A minibinder for a Maritimibacter acetyltransferase, step by step

A phenylalanine on a beta strand, with valines and alanines nearby and arginines along a neighboring strand, is the landmark of this site on a GNAT family N-acetyltransferase from Maritimibacter.

The target sequence, possibly one domain of the protein: MRALRRLVRRGRVRVARRGPRVVGFIAVADGEVHGLYLEPGVRGRGVGHCLIADAQARADRLGLWAHAANHRARRFYAANGFRPTAIGDGNDERLTELRFEWERA

The 75-residue starting binder: MKNKELFKFLEKMAEINPDGIEPVLEITLKGPDLFEVKIPKKDKKKAKKLYKKFIKKNKPTKKQKKIFEILGLEE

All structures and outcomes here came from a prediction model, so real binding may differ.

At the start, the binder's first helix lay against that phenylalanine, F25. Its strand paired with the target backbone at V13, V15 and R17, and its third helix reached the target's A27 and H34. A script chose the replacements, and each step was built on and compared with the template, the best design so far.

Step 1. Here's what F35→Y and I70→Y did to this binder: they lowered predicted affinity. The model could not place the variant reliably. Binder F35 had rested on the target's V15 and R17, while I70 had nestled among target residues including G11, V13, A27 and A29. Tyrosine may have been too bulky for that spot, though neither replacement was tested alone. Both were dropped.

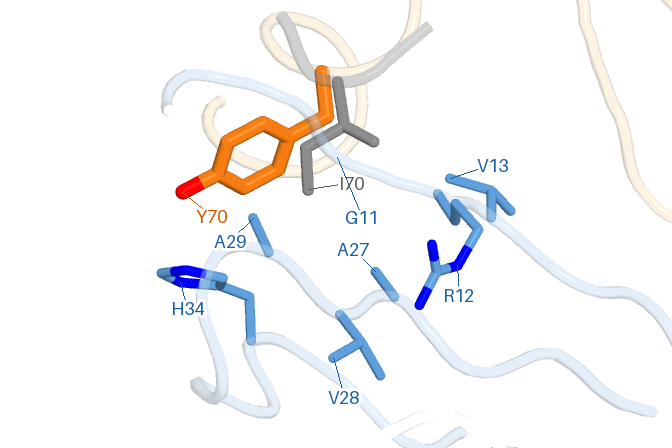
I70→Y near the target's V13, A27, A29 and H34, with the old side chain gray, the new one orange and target residues blue. Here and below, any dashes link polar atoms that lie close in one sampled model; the text counts only contacts that most of the models share.

Step 2. Next came L6→F, E22→P and E36→D, and the predicted effect on binding was unfavorable. Again no trustworthy pose emerged. Binder L6 had touched the target's F25, E22 had only grazed the target, and E36 had formed a salt bridge with its R12. A shorter aspartate might have fallen short of that arginine, but any of the three could have been responsible. The starting design remained the template.

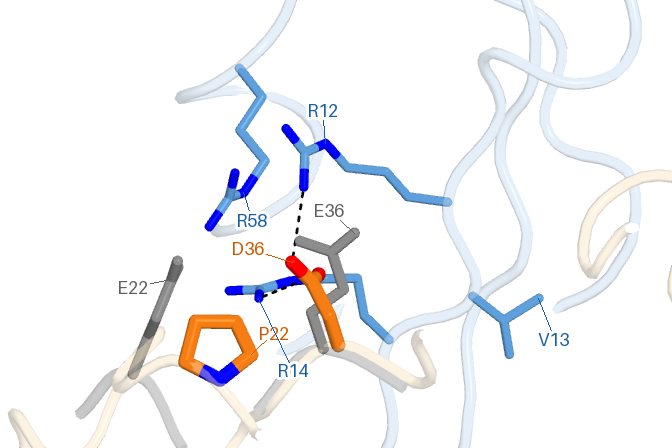
E36→D and E22→P with the target's R12, V13, R14 and R58.

Step 3. Introduced into the template, L10→I produced a gain in predicted binding. Like the leucine, the isoleucine leaned on the target's F25. Around it, binder L6 and I67 picked up the target's Y37 and F7 picked up V22, while P32 let go of V47. Isoleucine branches closer to the backbone, which may have seated the helix a little differently. I10 was carried forward.

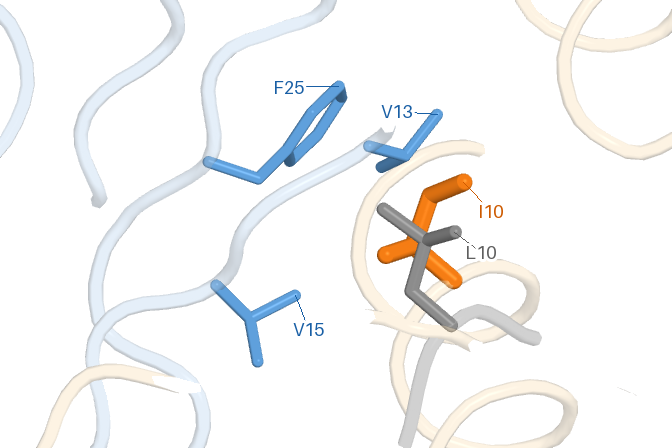
L10→I beside the target's V13, V15 and F25.

Step 4. As a result of E11→K, predicted affinity rose. The lysine kept the glutamate's contact with the target's V22 and added a salt bridge to its E39, with some reshuffling of contacts elsewhere. Putting a positive charge in place of a negative one near that acid was the likely benefit. K11 joined the template.

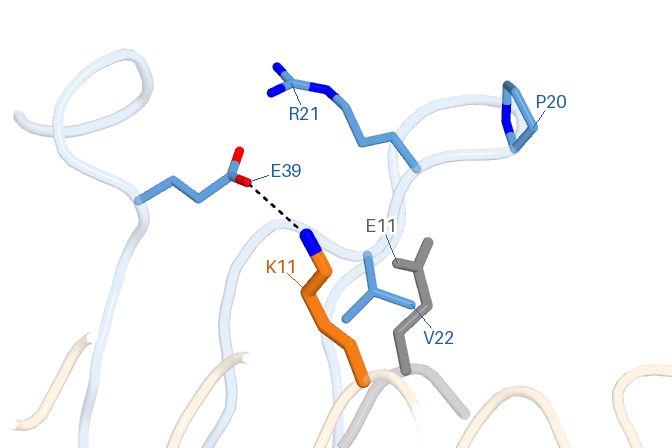
E11→K near the target's R21, V22 and E39.

Step 5. For N3→M, F35→Y and K63→S, predicted binding was higher. Binder N3 had touched the target's Y37, and the longer, nonpolar methionine reached F25 too. Binder Y35 kept the phenylalanine's backbone hydrogen bond to V15 and its contact with R17. S63 gave up the lysine's salt bridge to the target's E97 but hydrogen-bonded to H34. The credit could not be divided, and all three were kept. With Y35 tolerated here, I70→Y became the stronger suspect in step 1.

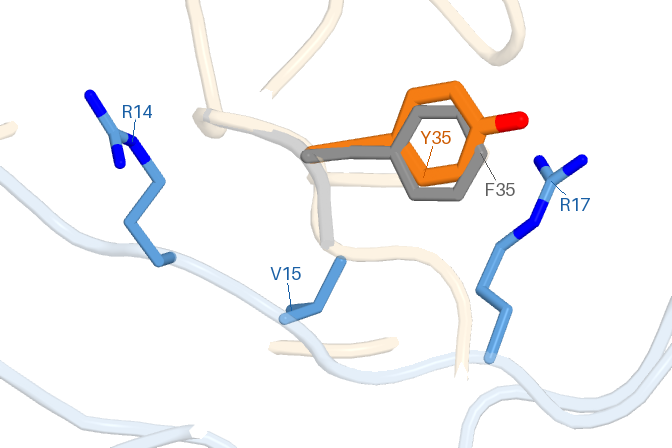
F35→Y alongside the target's R14, V15 and R17.

Step 6. Here's what M3→L, K4→L and V37→T did: they lowered predicted affinity sharply. Binder L3 held the target's Y37 but lost F25, and position 4 still only brushed Y37. Binder T37 kept the valine's contacts but brought a hydroxyl against the target's nonpolar V13 and V15, and I10 lost touch with V13. Shorter reach at position 3 and polarity at 37 were both plausible costs. The template stood.

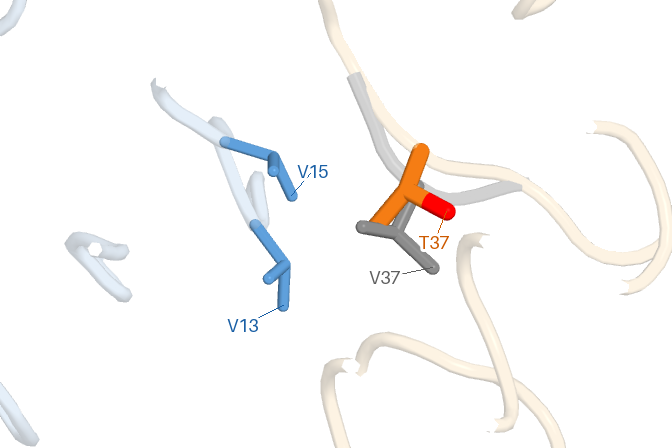
V37→T against the target's V13 and V15.

Step 7. The next entry was K4→E, E26→R and L71→H, with an unfavorable effect on predicted binding. Binder E4 came closer to the target's Y37 than the lysine had, and position 26 had no lasting contact either way. H71 met the target's V13 as the leucine had, but a polar ring was probably a poorer partner for a valine. None of the three was kept.

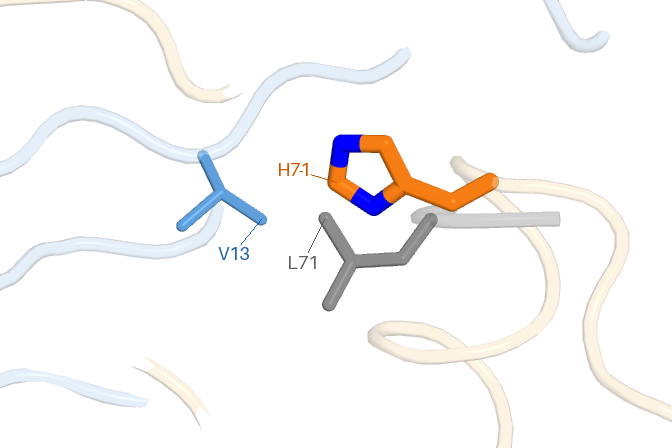
L71→H next to the target's V13.

Step 8. Introduced into the template, P18→H and E36→G produced a loss in modelled binding. Binder P18 had skimmed the target's R17, and histidine made no stable contact. Binder E36 had lain against the target's R12 and R14, by now forming its salt bridge with R14, and glycine gave up nearly all of that. Its flexibility may also have loosened the binder's strand. Both were set aside.

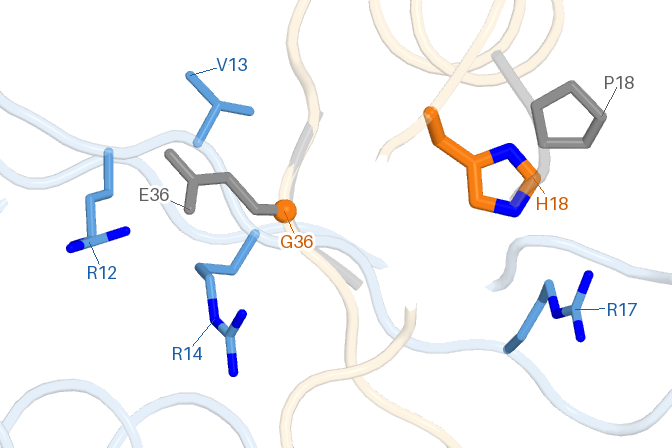
E36→G and P18→H with the target's R12, V13, R14 and R17.

Step 9. With L25→P and K30→N, predicted affinity increased. Neither binder position had held a consistent contact, and afterward P25 merely brushed the target's R58. The contacts did not explain the gain, although proline may have stiffened the binder's loop. Both replacements entered the template.

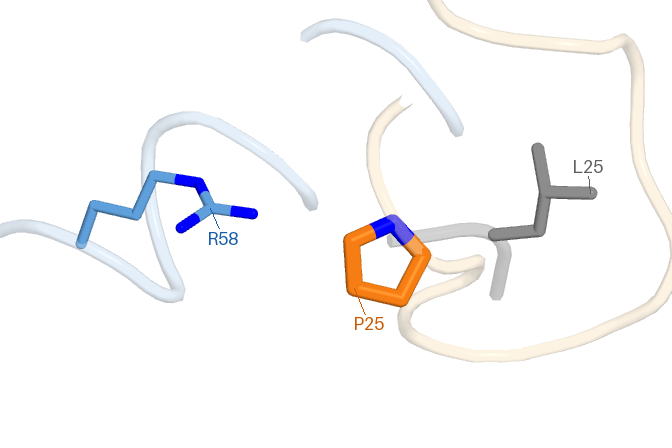
L25→P near the target's R58.

Step 10. For A14→I, predicted binding was about steady. The binder's alanine had hardly reached the target's V15, R17 and V22, whereas isoleucine settled against both valines. Meanwhile binder I10 lost the target's V13 and L34 lost L51, so the added bulk seemed to trade contacts. The template kept A14.

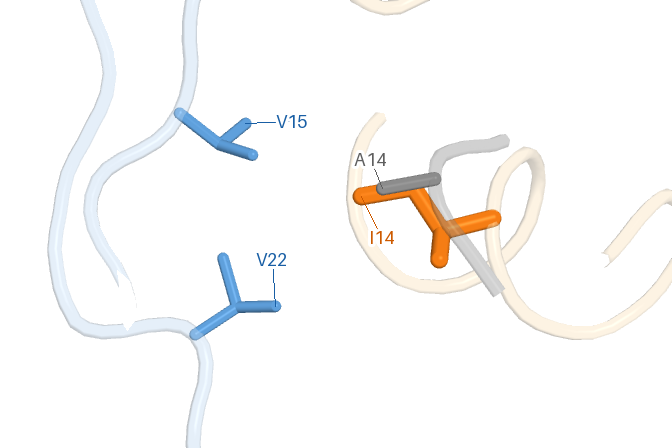
A14→I with the target's V15 and V22.

Step 11. Here's what I10→L, A14→E and Y35→F did to the binder: they reduced predicted affinity. Binder L10 retained the target's F25 but not V13, E14 formed a salt bridge with the target's R17, and F35 matched the tyrosine's contacts. The loss was consistent with undoing step 3, though the other replacements could have contributed. The new salt bridge did not rescue the set, which was dropped.

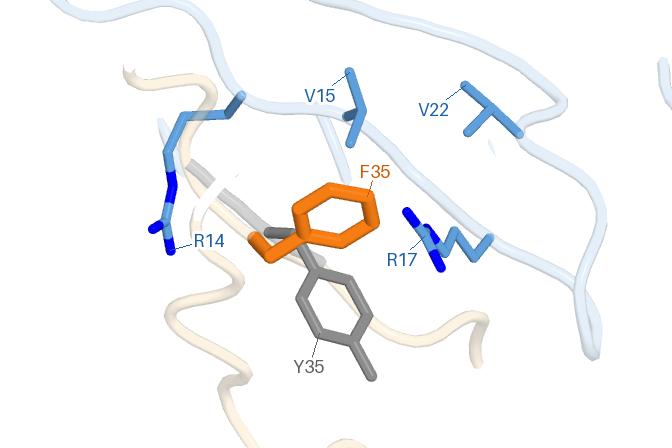
Y35→F beside the target's R14, V15, R17 and V22.

Step 12. Then came F7→K, whose predicted effect on binding was unfavorable. The binder's ring had spread across the target's V22, V23, G24, F25, Y37 and E39. Lysine lost the stretch from V22 to G24 and formed a salt bridge with E39, while binder K11 lost its own. A slender charged chain apparently could not replace a broad nonpolar face, and F7 stayed.

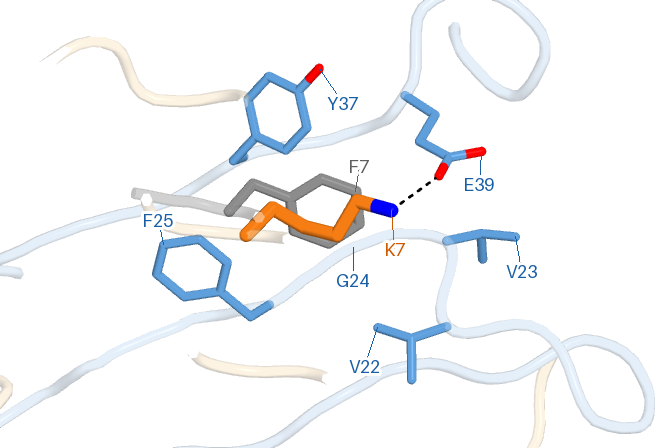
F7→K among the target's V22, G24, F25, Y37 and E39.

Step 13. Introduced into the template, P23→D produced no real change in predicted binding. The binder's proline had no regular partner, and aspartate formed a salt bridge with the target's R14. However, binder E36 lost its bridge to that same arginine, and V24 lost contact with it too. One acid seemed simply to stand in for another, so P23 was retained.

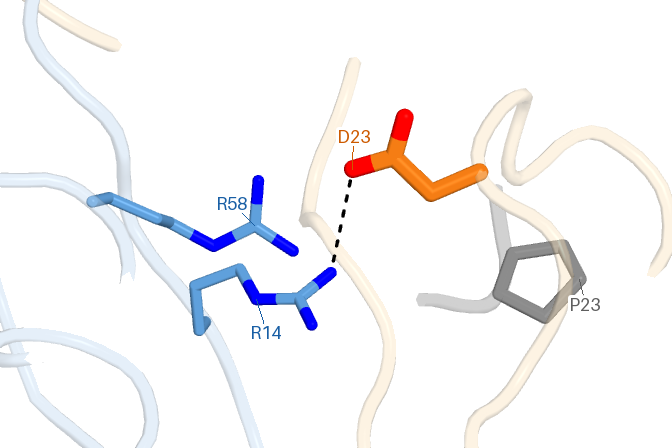
P23→D near the target's R14 and R58, with the old binder laid onto the new pose.

Step 14. With A14→I and P23→D combined, predicted affinity was neither clearly gained nor lost. Binder I14 touched the target's V15, but D23 found no lasting partner this time. The contacts from binder I10 to V13, V24 to R14 and L34 to L51 disappeared, and binder E26 sat near the target's like-charged D54. Two neutral replacements stayed neutral together, and the template was unchanged.

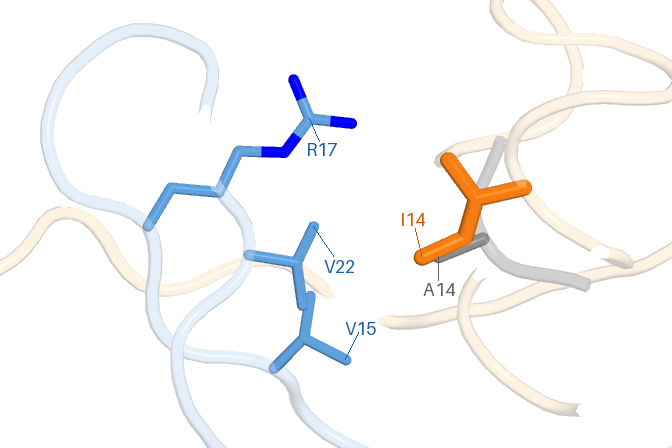
A14→I with the target's V15, R17 and V22.

Step 15. For Y35→K, modelled binding held roughly level. The binder's lysine kept the backbone hydrogen bond to the target's V15 and lay against that valine, despite bringing a positive charge near R17. This suggested that strand pairing mattered more here than an aromatic ring. Y35 remained in the template.

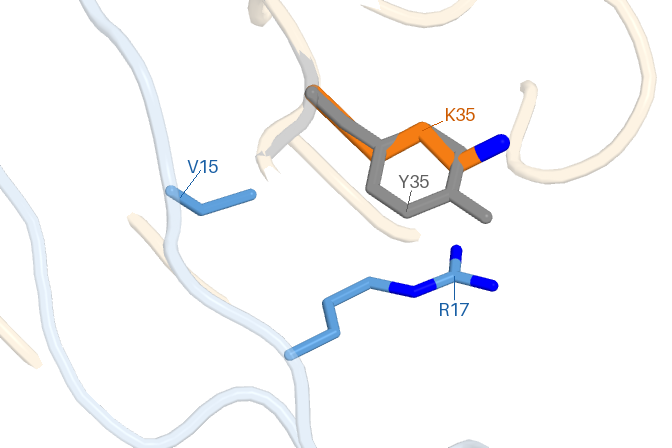
Y35→K next to the target's V15 and R17.

Step 16. Here's what F7→L, I21→L and E36→Y did: they weakened predicted binding. Binder L7 was still nonpolar but no longer reached the target's V22 and V23, and L21 lost a faint contact with R17. Binder Y36 lay along the target's R12 and R14, with a hydrogen bond to R14 replacing the salt bridge. Lost coverage and lost charge were both possible causes, and nothing was carried forward.

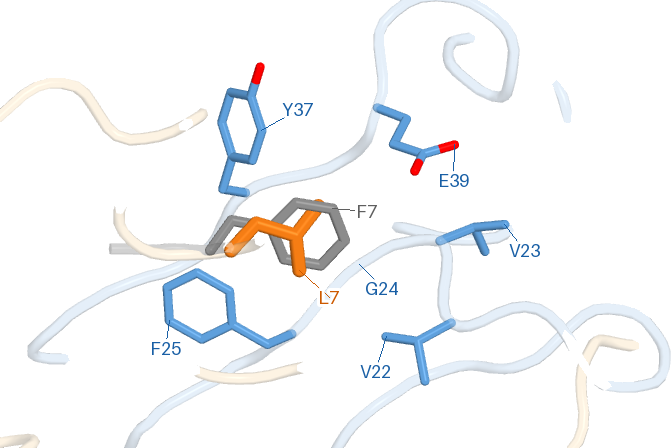
F7→L among the target's V22, V23, F25, Y37 and E39.

Step 17. Another entry, K4→E, F7→Q and P32→R, was unfavorable for predicted binding. Binder E4 again leaned on the target's Y37. Q7 hydrogen-bonded to the target's V22 backbone but covered less surface than the ring, and K11's salt bridge disappeared. Binder R32 kept the target's V47 while losing the proline's contacts with A16 and C50. Polar side chains probably suited these patches poorly, and the template stood.

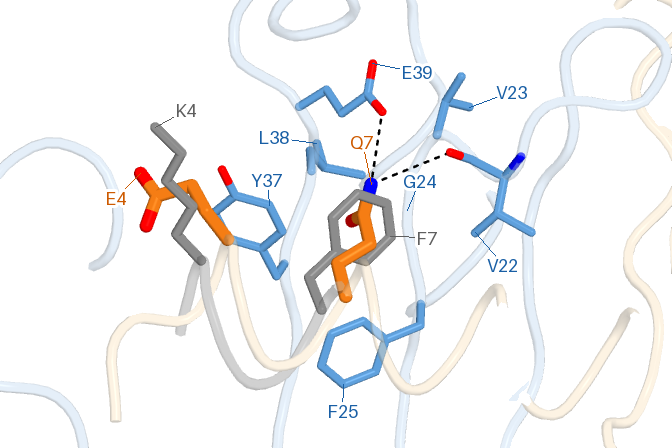
F7→Q and K4→E with the target's V22, F25, Y37 and E39.

Step 18. Introduced into the template, K11→W and Y35→N produced a large loss in predicted binding. The model found no dependable placement, so the new contacts could not be read. Tryptophan could not supply binder K11's salt bridge to the target's E39, and asparagine, a poor strand former, may have unsettled the pairing with V15. Both were discarded.

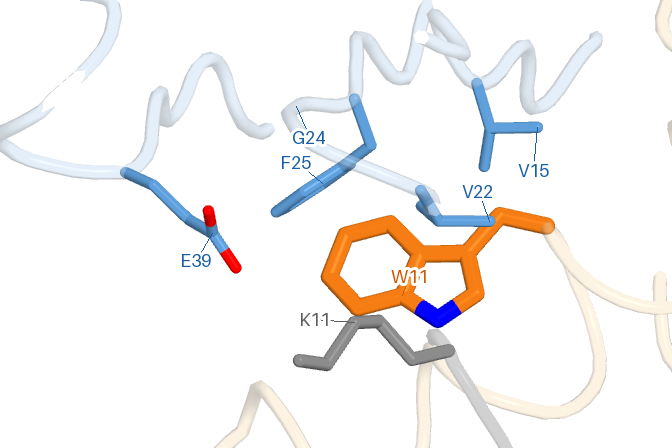
K11→W near the target's V22, F25 and E39, with the variant laid onto the earlier design's pose.

The best design overall was the template from step 9, carrying N3→M, L10→I, E11→K, L25→P, K30→N, F35→Y and K63→S. Its predicted binding was far better than the start's, and its interface was modelled with confidence.

Its sequence: MKMKELFKFIKKMAEINPDGIEPVPEITLNGPDLYEVKIPKKDKKKAKKLYKKFIKKNKPTKSQKKIFEILGLEE

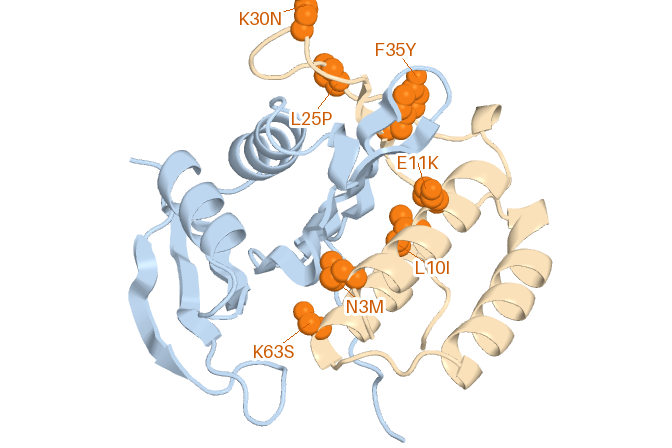
The whole final complex, with the target pale blue, the binder pale orange and side chains that differ from the start as orange spheres.

For this target, the predictions favored nonpolar cover over F25 and its neighbors, supplied by the binder's M3, L6, F7 and I10. Every design that gave up the ring at binder position 7 fared worse. Isoleucine at 10 and lysine at 11, facing the target's E39, were the individually demonstrated gains in the model.

Along the binder's strand, the favored arrangement paired D33, Y35 and V37 with the target backbone, with an acid at 36 facing R12 and R14. Position 35 tolerated lysine as well as an aromatic ring. The best design also had binder P32 and L34 against the target's A16, S63 bonded to its H34, and the aliphatic I67, I70 and L71 over its V13, A27 and A29.

On the weaker evidence of grouped replacements, the predictions argued against polar side chains at binder positions 32, 37 and 71, a bulky ring at 11 or 70, and giving up the glutamate at 36. New contacts brought no predicted benefit when they displaced ones the binder already had.